Substitutions in an antibody Fv directed at a DUF2500 domain-containing protein

Target, from a Bacillales DUF2500 domain-containing protein: MRSWIANNASPLIKASSKAVTKRTEVWGGSGESSAHTSYYVTFEFEDGGRLELQVRDQDFGLIVEGDRGELLYQGTRFKSFDRVKQTEQLNF

Starting Fv: VH: DVQLVESGGGLVQPGGSRKLSCAASGFSVSRGTMHWVRQAPEKGLEWVAYIRNLIPKIYYADTVKGRFTISRDNPKNTLFLQMTSLRSEDTAMYYCAREYVSPGYRPEYKMVWGAGTTVTVSS VL: DIQLTQSPASLAVSLGQRVTISCRASESLTSNGYSYLQWYQQKPGQPPKLLIYAASNLASGVPARFSGSGSGTDFSLNIHPVEEDDIAMYFCQQDASDRYTFGGGTKLEIK

Computed backbone of the complex, before any changes:
Amino acid sequence: MRSWIANNASPLIKASSKAVTKRTEVWGGSGESSAHTSYYVTFEFEDGGRLELQVRDQDFGLIVEGDRGELLYQGTRFKSFDRVKQTEQLNF
Amino acid sequence: DVQLVESGGGLVQPGGSRKLSCAASGFSVSRGTMHWVRQAPEKGLEWVAYIRNLIPKIYYADTVKGRFTISRDNPKNTLFLQMTSLRSEDTAMYYCAREYVSPGYRPEYKMVWGAGTTVTVSS
Amino acid sequence: DIQLTQSPASLAVSLGQRVTISCRASESLTSNGYSYLQWYQQKPGQPPKLLIYAASNLASGVPARFSGSGSGTDFSLNIHPVEEDDIAMYFCQQDASDRYTFGGGTKLEIK
Repeated sequence: MRSWIANNASPLIKASSKAVTKRTEVWGGSGESSAHTSYYVTFEFEDGGRLELQVRDQDFGLIVEGDRGELLYQGTRFKSFDRVKQTEQLNF
Repeated sequence: DVQLVESGGGLVQPGGSRKLSCAASGFSVSRGTMHWVRQAPEKGLEWVAYIRNLIPKIYYADTVKGRFTISRDNPKNTLFLQMTSLRSEDTAMYYCAREYVSPGYRPEYKMVWGAGTTVTVSS
Repeated sequence: DIQLTQSPASLAVSLGQRVTISCRASESLTSNGYSYLQWYQQKPGQPPKLLIYAASNLASGVPARFSGSGSGTDFSLNIHPVEEDDIAMYFCQQDASDRYTFGGGTKLEIK
């Protein structure tokens, strides 16, 4: 409830970023059927600042360390990472 | 404190060339996105060019593509706009601007502008 | 390029009244819940100043009497109550494409 309220009060931010590290955390459960995995990506921004966000498993699978793109997030809530395709990067 | 100071404007004949400078302080021009925006006398704003560093991309408006070049000198912390084949329609106040996000839990989108420098293209 | 059409082109209001300035885009500026639309104020002889980003977020140091709303192709800047310091040009601007564009501007006067 507190993080949900703080996130809803935060601005929705679009920022150029790079995915720099990925990690998982296995938690919870008892017995064979109850373990959960949380997925995290750390993003670096144009000013050199970094932010770790929990992401969905489907986003985690599509983000590769070194990927650059537009990050959309609100407080601690990841929304999307729109990766820049290789053809768009070749102009540099 | 982010500060941007443009220079290099003045009177130039049609077909001529001019190089504008934007001296930056309080941040590195190699971090963030740097812009040139112009405003003709008593007219609206027109986006001219930008250079984006992290997702490296240089972009130009169609009205200046092929004639203007945006660049930077990181040791001097200075942004440039090299203008060639100048036309009367290029007469404007030219602004330098920095676009960036302060990240983290209290993020803010920012656009900081210089005071501008005037280019007048007249025969 | 994405065309931004502002209305009205100019208006004059009394102090304390409400002003609404419209910005209509030639295509949607909203993707994944984010609206790629900013509002700027420009006083005579000064550079533009950011008021609102992402359609509705108030920039730092901007008075709360400014607000923004809208999504898709239709956006509004609201000023209430209008003060004498608000005499200026107002521009919307989009960053939904690599080709940033501005609206034509709206001149606000106090009668």

The site lay mainly on the target's strands and adjoining loops. It combined nonpolar residues (P11, L12, I13, A15, F45, L72) with an acidic loop at E46 and D47 and a basic side chain at K14. The three heavy-chain CDRs converged around F45 to D47, while the light chain lay mostly along P11 to K14. Binder residues carry the prefix H: or L: and are numbered sequentially along each chain; target residues have no prefix. All structures and outcomes were computed, and no affinity was measured. Each trial modified the best design so far, termed the template.

Trial 1. Together, H:P56S, H:P107L and L:D95Y were predicted to compromise binding. In the template, H:P56 (CDR-H2) rested against F92, H:P107 (CDR-H3) contacted P11, I13 and Y73, and L:D95 (CDR-L3) formed a salt bridge with K14. The variant could not be placed reliably on the target, and the loss could not be assigned to any one substitution. The template was kept.

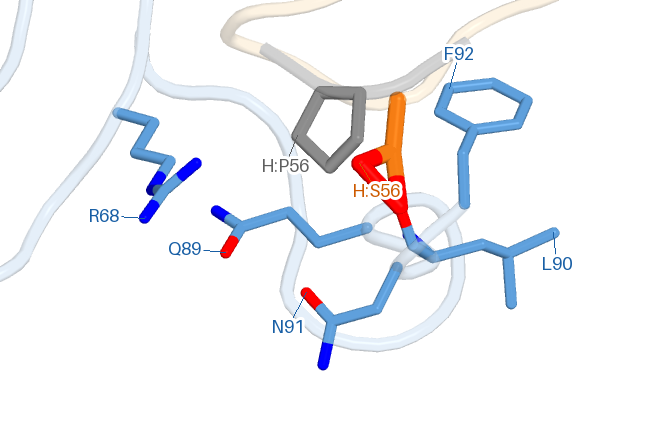
H:P56S near target R68 and F92, with the old side chain in gray, the new one in orange and target residues in blue. In every panel, a dashed line is a polar contact in that particular model; some don't hold up in repeat predictions, and the text doesn't count them.

Trial 2. In silico, H:L54I with L:G33D raised affinity, and the variant became the template. H:I54 (CDR-H2) kept leucine's contacts with S17, F45 and E46 and its backbone hydrogen bond to R68, and added packing against S16 and R68. Neighbouring H:N53 gained a hydrogen bond to the E46 backbone and H:V101 reached F45, although H:P103 left D47. L:D33 (CDR-L1), like the glycine, only grazed L12. A better fit of the β-branched isoleucine seemed the likelier cause, but neither substitution was tested alone.

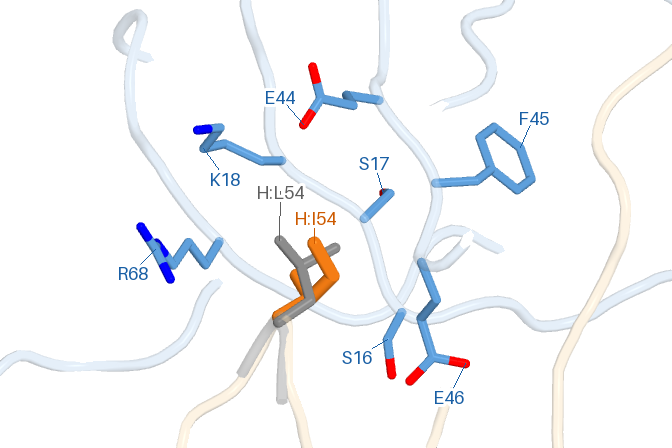
H:L54I among target S16, S17, F45, E46 and R68.

Trial 3. The H:V101T variant was predicted to bind more loosely than the template and was discarded. The CDR-H3 valine had contacted I13, A15 and F45, whereas threonine retained only A15, and the hydrogen bond from H:N53 to E46 was lost. Exchanging a methyl for a hydroxyl may have been costly on this nonpolar patch because no new hydrogen bond compensated.

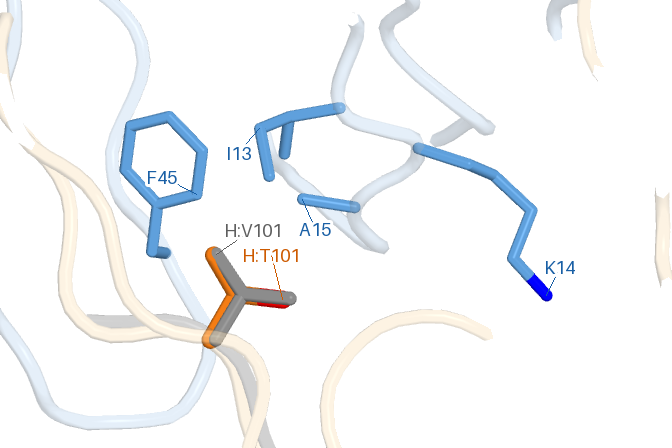
H:V101T beside target I13, A15 and F45.

Trial 4. With H:P107G, computed affinity improved, and the substitution was carried forward. Glycine only brushed P11, I13 and Y73, against which proline had packed, but H:Y105 gained contact with L53. A more flexible backbone may have let CDR-H3 settle better, outweighing the local loss.

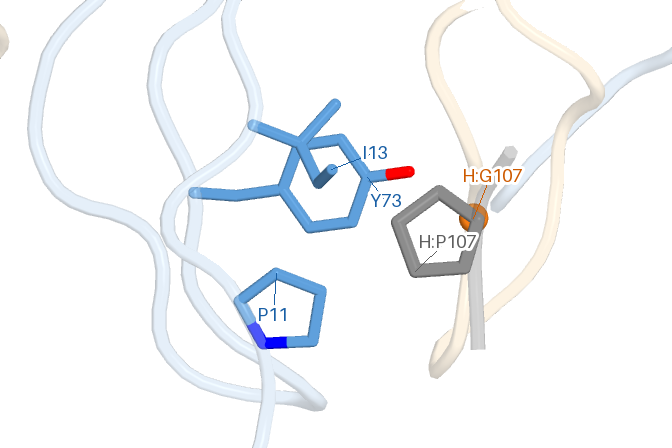
H:P107G beside target P11, I13 and Y73.

Trial 5. According to the prediction, H:K110R made the binder no better or worse at holding the target. Neither side chain made lasting target contact from this CDR-H3 position, and the charge was conserved. The template was unchanged.

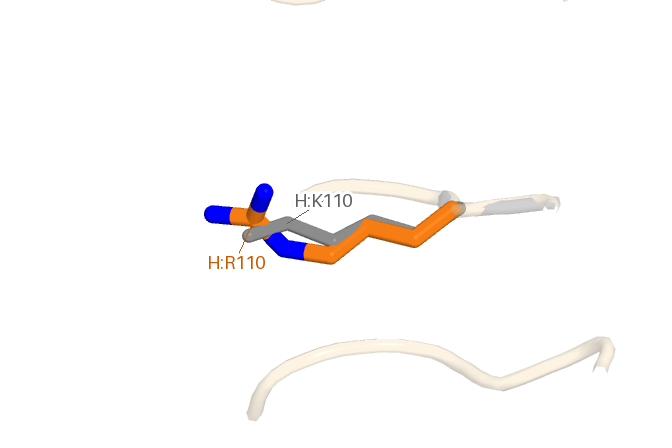
H:K110R, with no target residue near enough to be drawn.

Trial 6. Combining H:E99S, L:N32D and L:S35N was predicted to improve binding, and all three entered the template. H:S99 (CDR-H3), like the glutamate, lay only marginally against E46. In CDR-L1, L:N32 had skirted L12, L72 and S80, and the aspartate brought a like charge near D82; position L:35 stayed clear of the target. L:Y36 gained a hydrogen bond to K14, while the L:D95 salt bridge to K14 and a hydrogen bond from H:Y105 to the E52 backbone disappeared. Removing a carboxylate near E46 may have relieved repulsion, but the contacts did not clearly explain the gain, and no substitution was isolated.

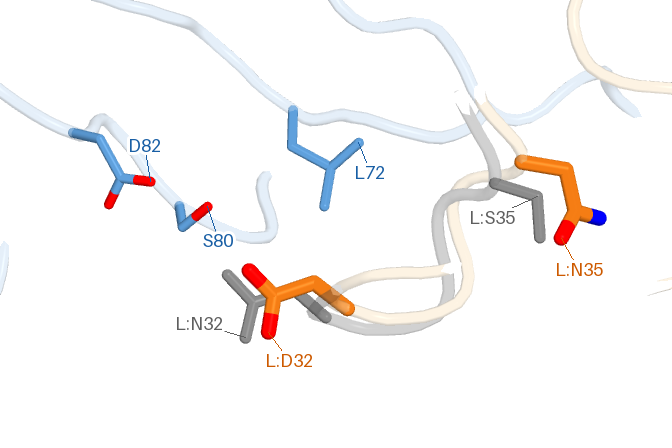
L:N32D and L:S35N, shown with target L72, S80 and D82.

Trial 7. In silico, the CDR-H3 substitutions H:S102I, H:R106Q and H:Y109L left affinity about the same, and they were not retained. Position H:102 remained peripheral to D47 and Y73, and H:109 remained without stable contact. H:Q106 hydrogen-bonded to S10, where arginine had bonded to the A9 backbone. A backbone hydrogen bond between H:G32 and E46 was lost, as was packing of H:I55 with S16 and L:Y34 with I13, without evident net cost.

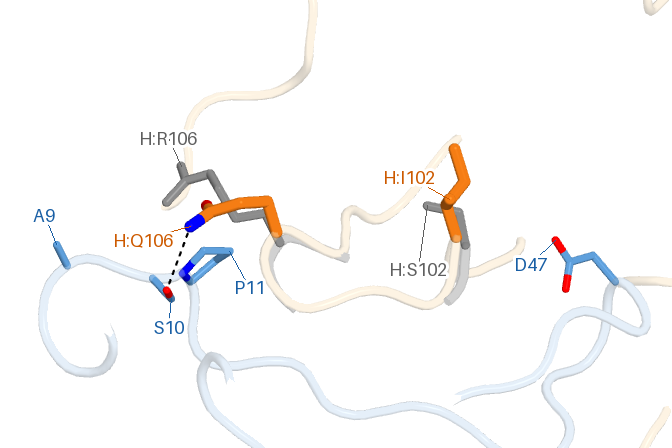
H:R106Q and H:S102I, shown with target A9, S10, P11 and D47.

Trial 8. The variant bearing H:V101T and H:R106Q was predicted to bind on a par with the template, which was kept. Glutamine again exchanged A9 for S10. This time threonine preserved valine's packing against A15 and F45 and hydrogen-bonded to the K14 backbone, while H:Y105 regained its bond to E52. A satisfied hydroxyl could explain the difference from trial 3, although both the template and the accompanying substitution differed.

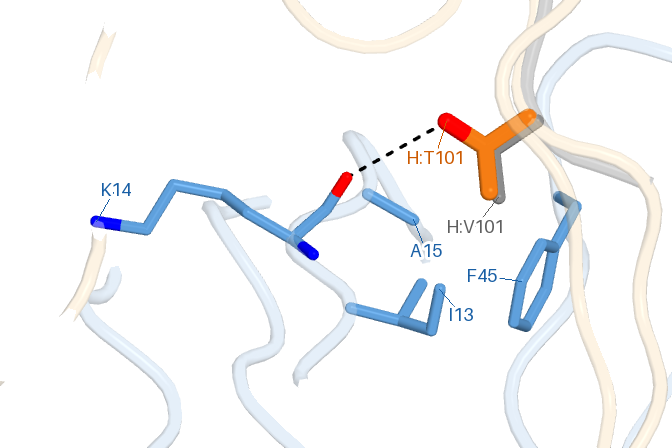
H:V101T beside target I13, K14, A15 and F45.

Trial 9. With H:T33I and H:Y100N, computed affinity worsened sharply, and the pair was rejected. H:T33 (CDR-H1) had hydrogen-bonded to E46, and H:Y100 (CDR-H3) had lain against D47. No dependable binding mode emerged for the variant. Loss of the threonine hydroxyl, the aromatic ring or both presumably weakened the hold on the acidic loop.

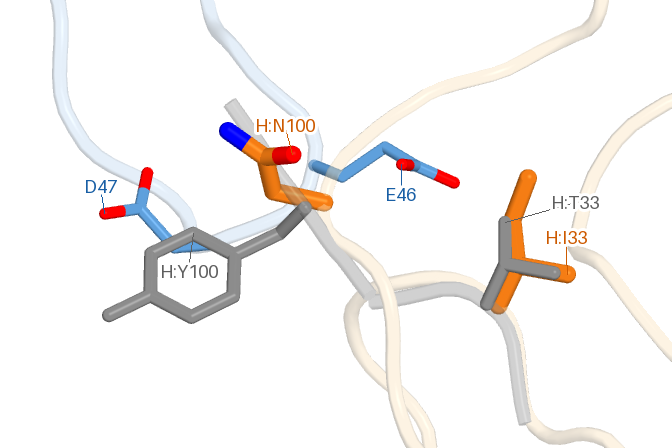
H:Y100N and H:T33I overlaid on the template's pose near target E46 and D47.

Trial 10. H:Y100A alone was predicted to compromise binding severely and was not adopted. Alanine removed the ring that had rested against D47, and the position of the Fv became uncertain. That contact seemed modest for so large an effect, so the tyrosine may also have supported the conformation of CDR-H3.

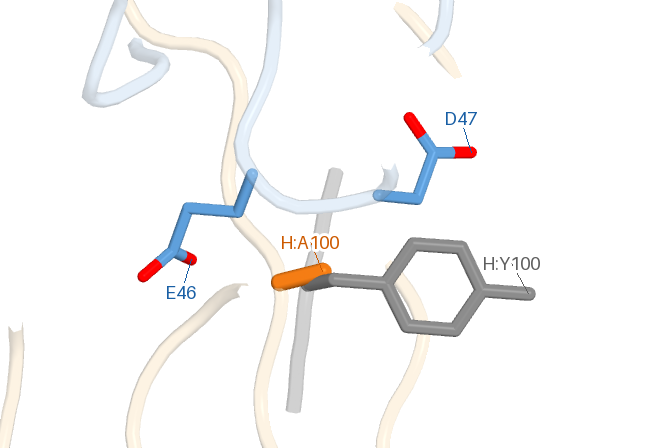
H:Y100A overlaid on the template's pose near target E46 and D47.

Trial 11. In silico, H:Y100A with H:V101T greatly lowered affinity, and the template stood. The original residues had contacted D47 and the A15/F45 patch, respectively, but the variant gave no reliable complex. Given trial 10, loss of the tyrosine was probably sufficient to account for this.

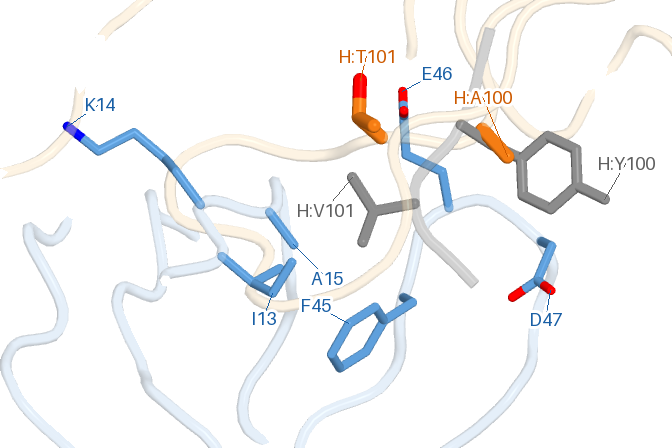
H:V101T and H:Y100A superposed on the template's pose, with target A15, F45, E46 and D47.

Trial 12. According to the prediction, H:R106Q with L:R99S held the target about as well as the template, which was retained. Glutamine once more bonded to S10 in place of A9, and H:Y105 recovered its bond to the E52 backbone. Neither residue at L:99 (CDR-L3) engaged the target consistently. One hydrogen bond at H:106 appeared to serve about as well as the other.

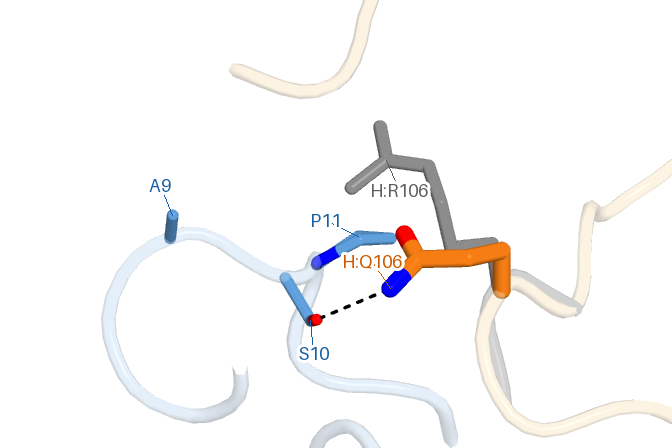
H:R106Q beside target A9, S10 and P11.

Trial 13. The variant combining H:Y100A, H:V101T and H:R106Q was predicted to bind far more loosely and was discarded. The template residues had engaged D47, A15, F45 and A9; their replacements could not be located with confidence. Because the latter two substitutions were tolerated together in trial 8, the comparison again implicated H:Y100A.

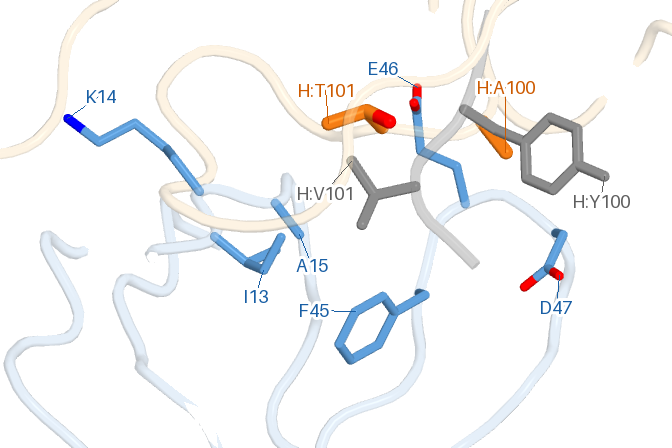
H:Y100A and H:V101T laid onto the template's pose, with target I13, A15, F45 and D47.

Trial 14. With H:Y100D and H:G107R, computed affinity fell steeply, and neither was kept. No trustworthy pose was obtained. Aspartate would have replaced the ring beside D47 with a like charge, and arginine might have crowded P11, I13 and Y73, which glycine had scarcely touched. Their effects could not be separated.

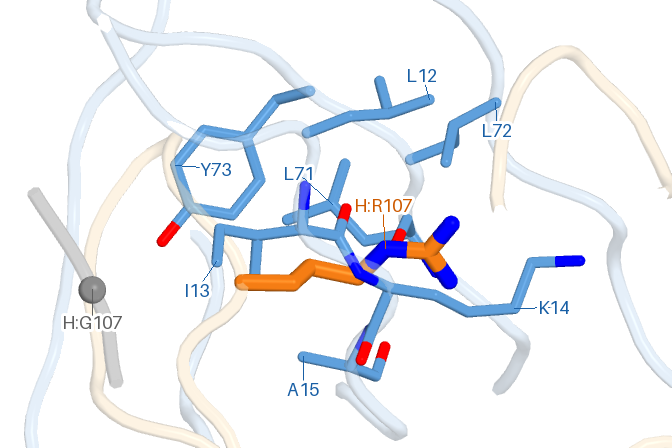
H:G107R overlaid on the template's pose near target L12, I13, L72 and Y73.

Trial 15. According to the prediction, H:P56M, H:G104N and L:Y34Q made the binder worse at holding the target, so the template remained. H:M56 contacted R68 instead of F92, and H:N104 (CDR-H3) preserved the backbone hydrogen bond to Y73. In CDR-L1, tyrosine's packing across L12, I13, K14 and L72 gave way to a hydrogen bond to the L12 backbone. H:N53 lost E46, H:I55 traded S16 for R68, and H:P103 regained D47. Reduced aromatic coverage or a shifted CDR-H2 could have been responsible.

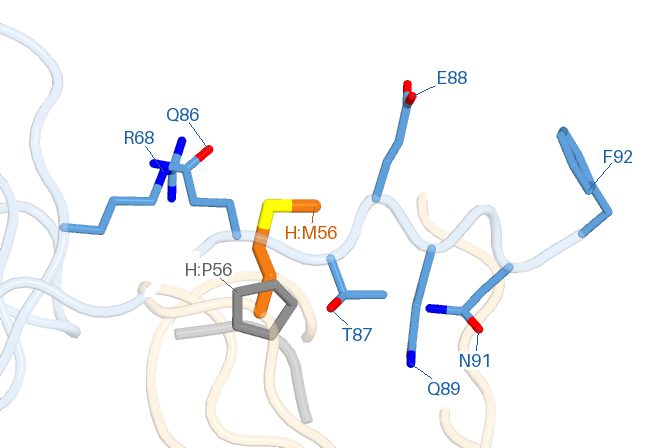
H:P56M near target R68, E88 and F92.

The best design came from trial 6 and carried H:L54I, H:E99S, H:P107G, L:N32D, L:G33D and L:S35N. It was predicted to bind far better than the starting Fv, with a confidently modelled interface.

Final Fv: VH: DVQLVESGGGLVQPGGSRKLSCAASGFSVSRGTMHWVRQAPEKGLEWVAYIRNIIPKIYYADTVKGRFTISRDNPKNTLFLQMTSLRSEDTAMYYCARSYVSPGYRGEYKMVWGAGTTVTVSS VL: DIQLTQSPASLAVSLGQRVTISCRASESLTSDDYNYLQWYQQKPGQPPKLLIYAASNLASGVPARFSGSGSGTDFSLNIHPVEEDDIAMYFCQQDASDRYTFGGGTKLEIK

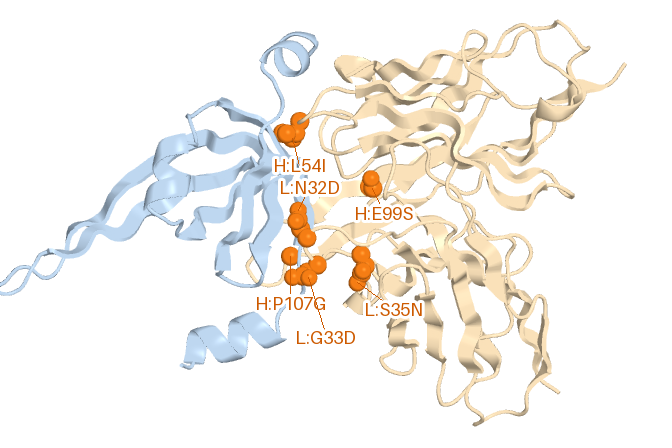
The final complex, with the target in pale blue, the binder in pale orange and side chains differing from the start as orange spheres.

Overall, the predictions favored a binder that held the acidic loop with an aromatic ring and neutral hydrogen-bonding groups: H:Y100 against D47, and H:G32, H:T33 and H:N53 on E46. Compact nonpolar side chains at H:I54, H:V101 and H:P103 surrounded F45, and H:R52 paired with E70. Tyrosines covered the flanks, H:Y105 over L51, L53, G75 and T76, L:Y34 over L12 to K14 and L72, and L:Y36 on K14. Glycine was preferred to proline at H:107, whereas H:I54 and H:S99 were supported only in combinations. Positions H:102, H:106, H:109, H:110 and L:99 tolerated the substitutions tried. The predictions argued most strongly against replacing H:Y100 and, more tentatively, against an unpartnered hydroxyl at H:101, bulk at H:107, or loss of H:P56 or the L:Y34 ring.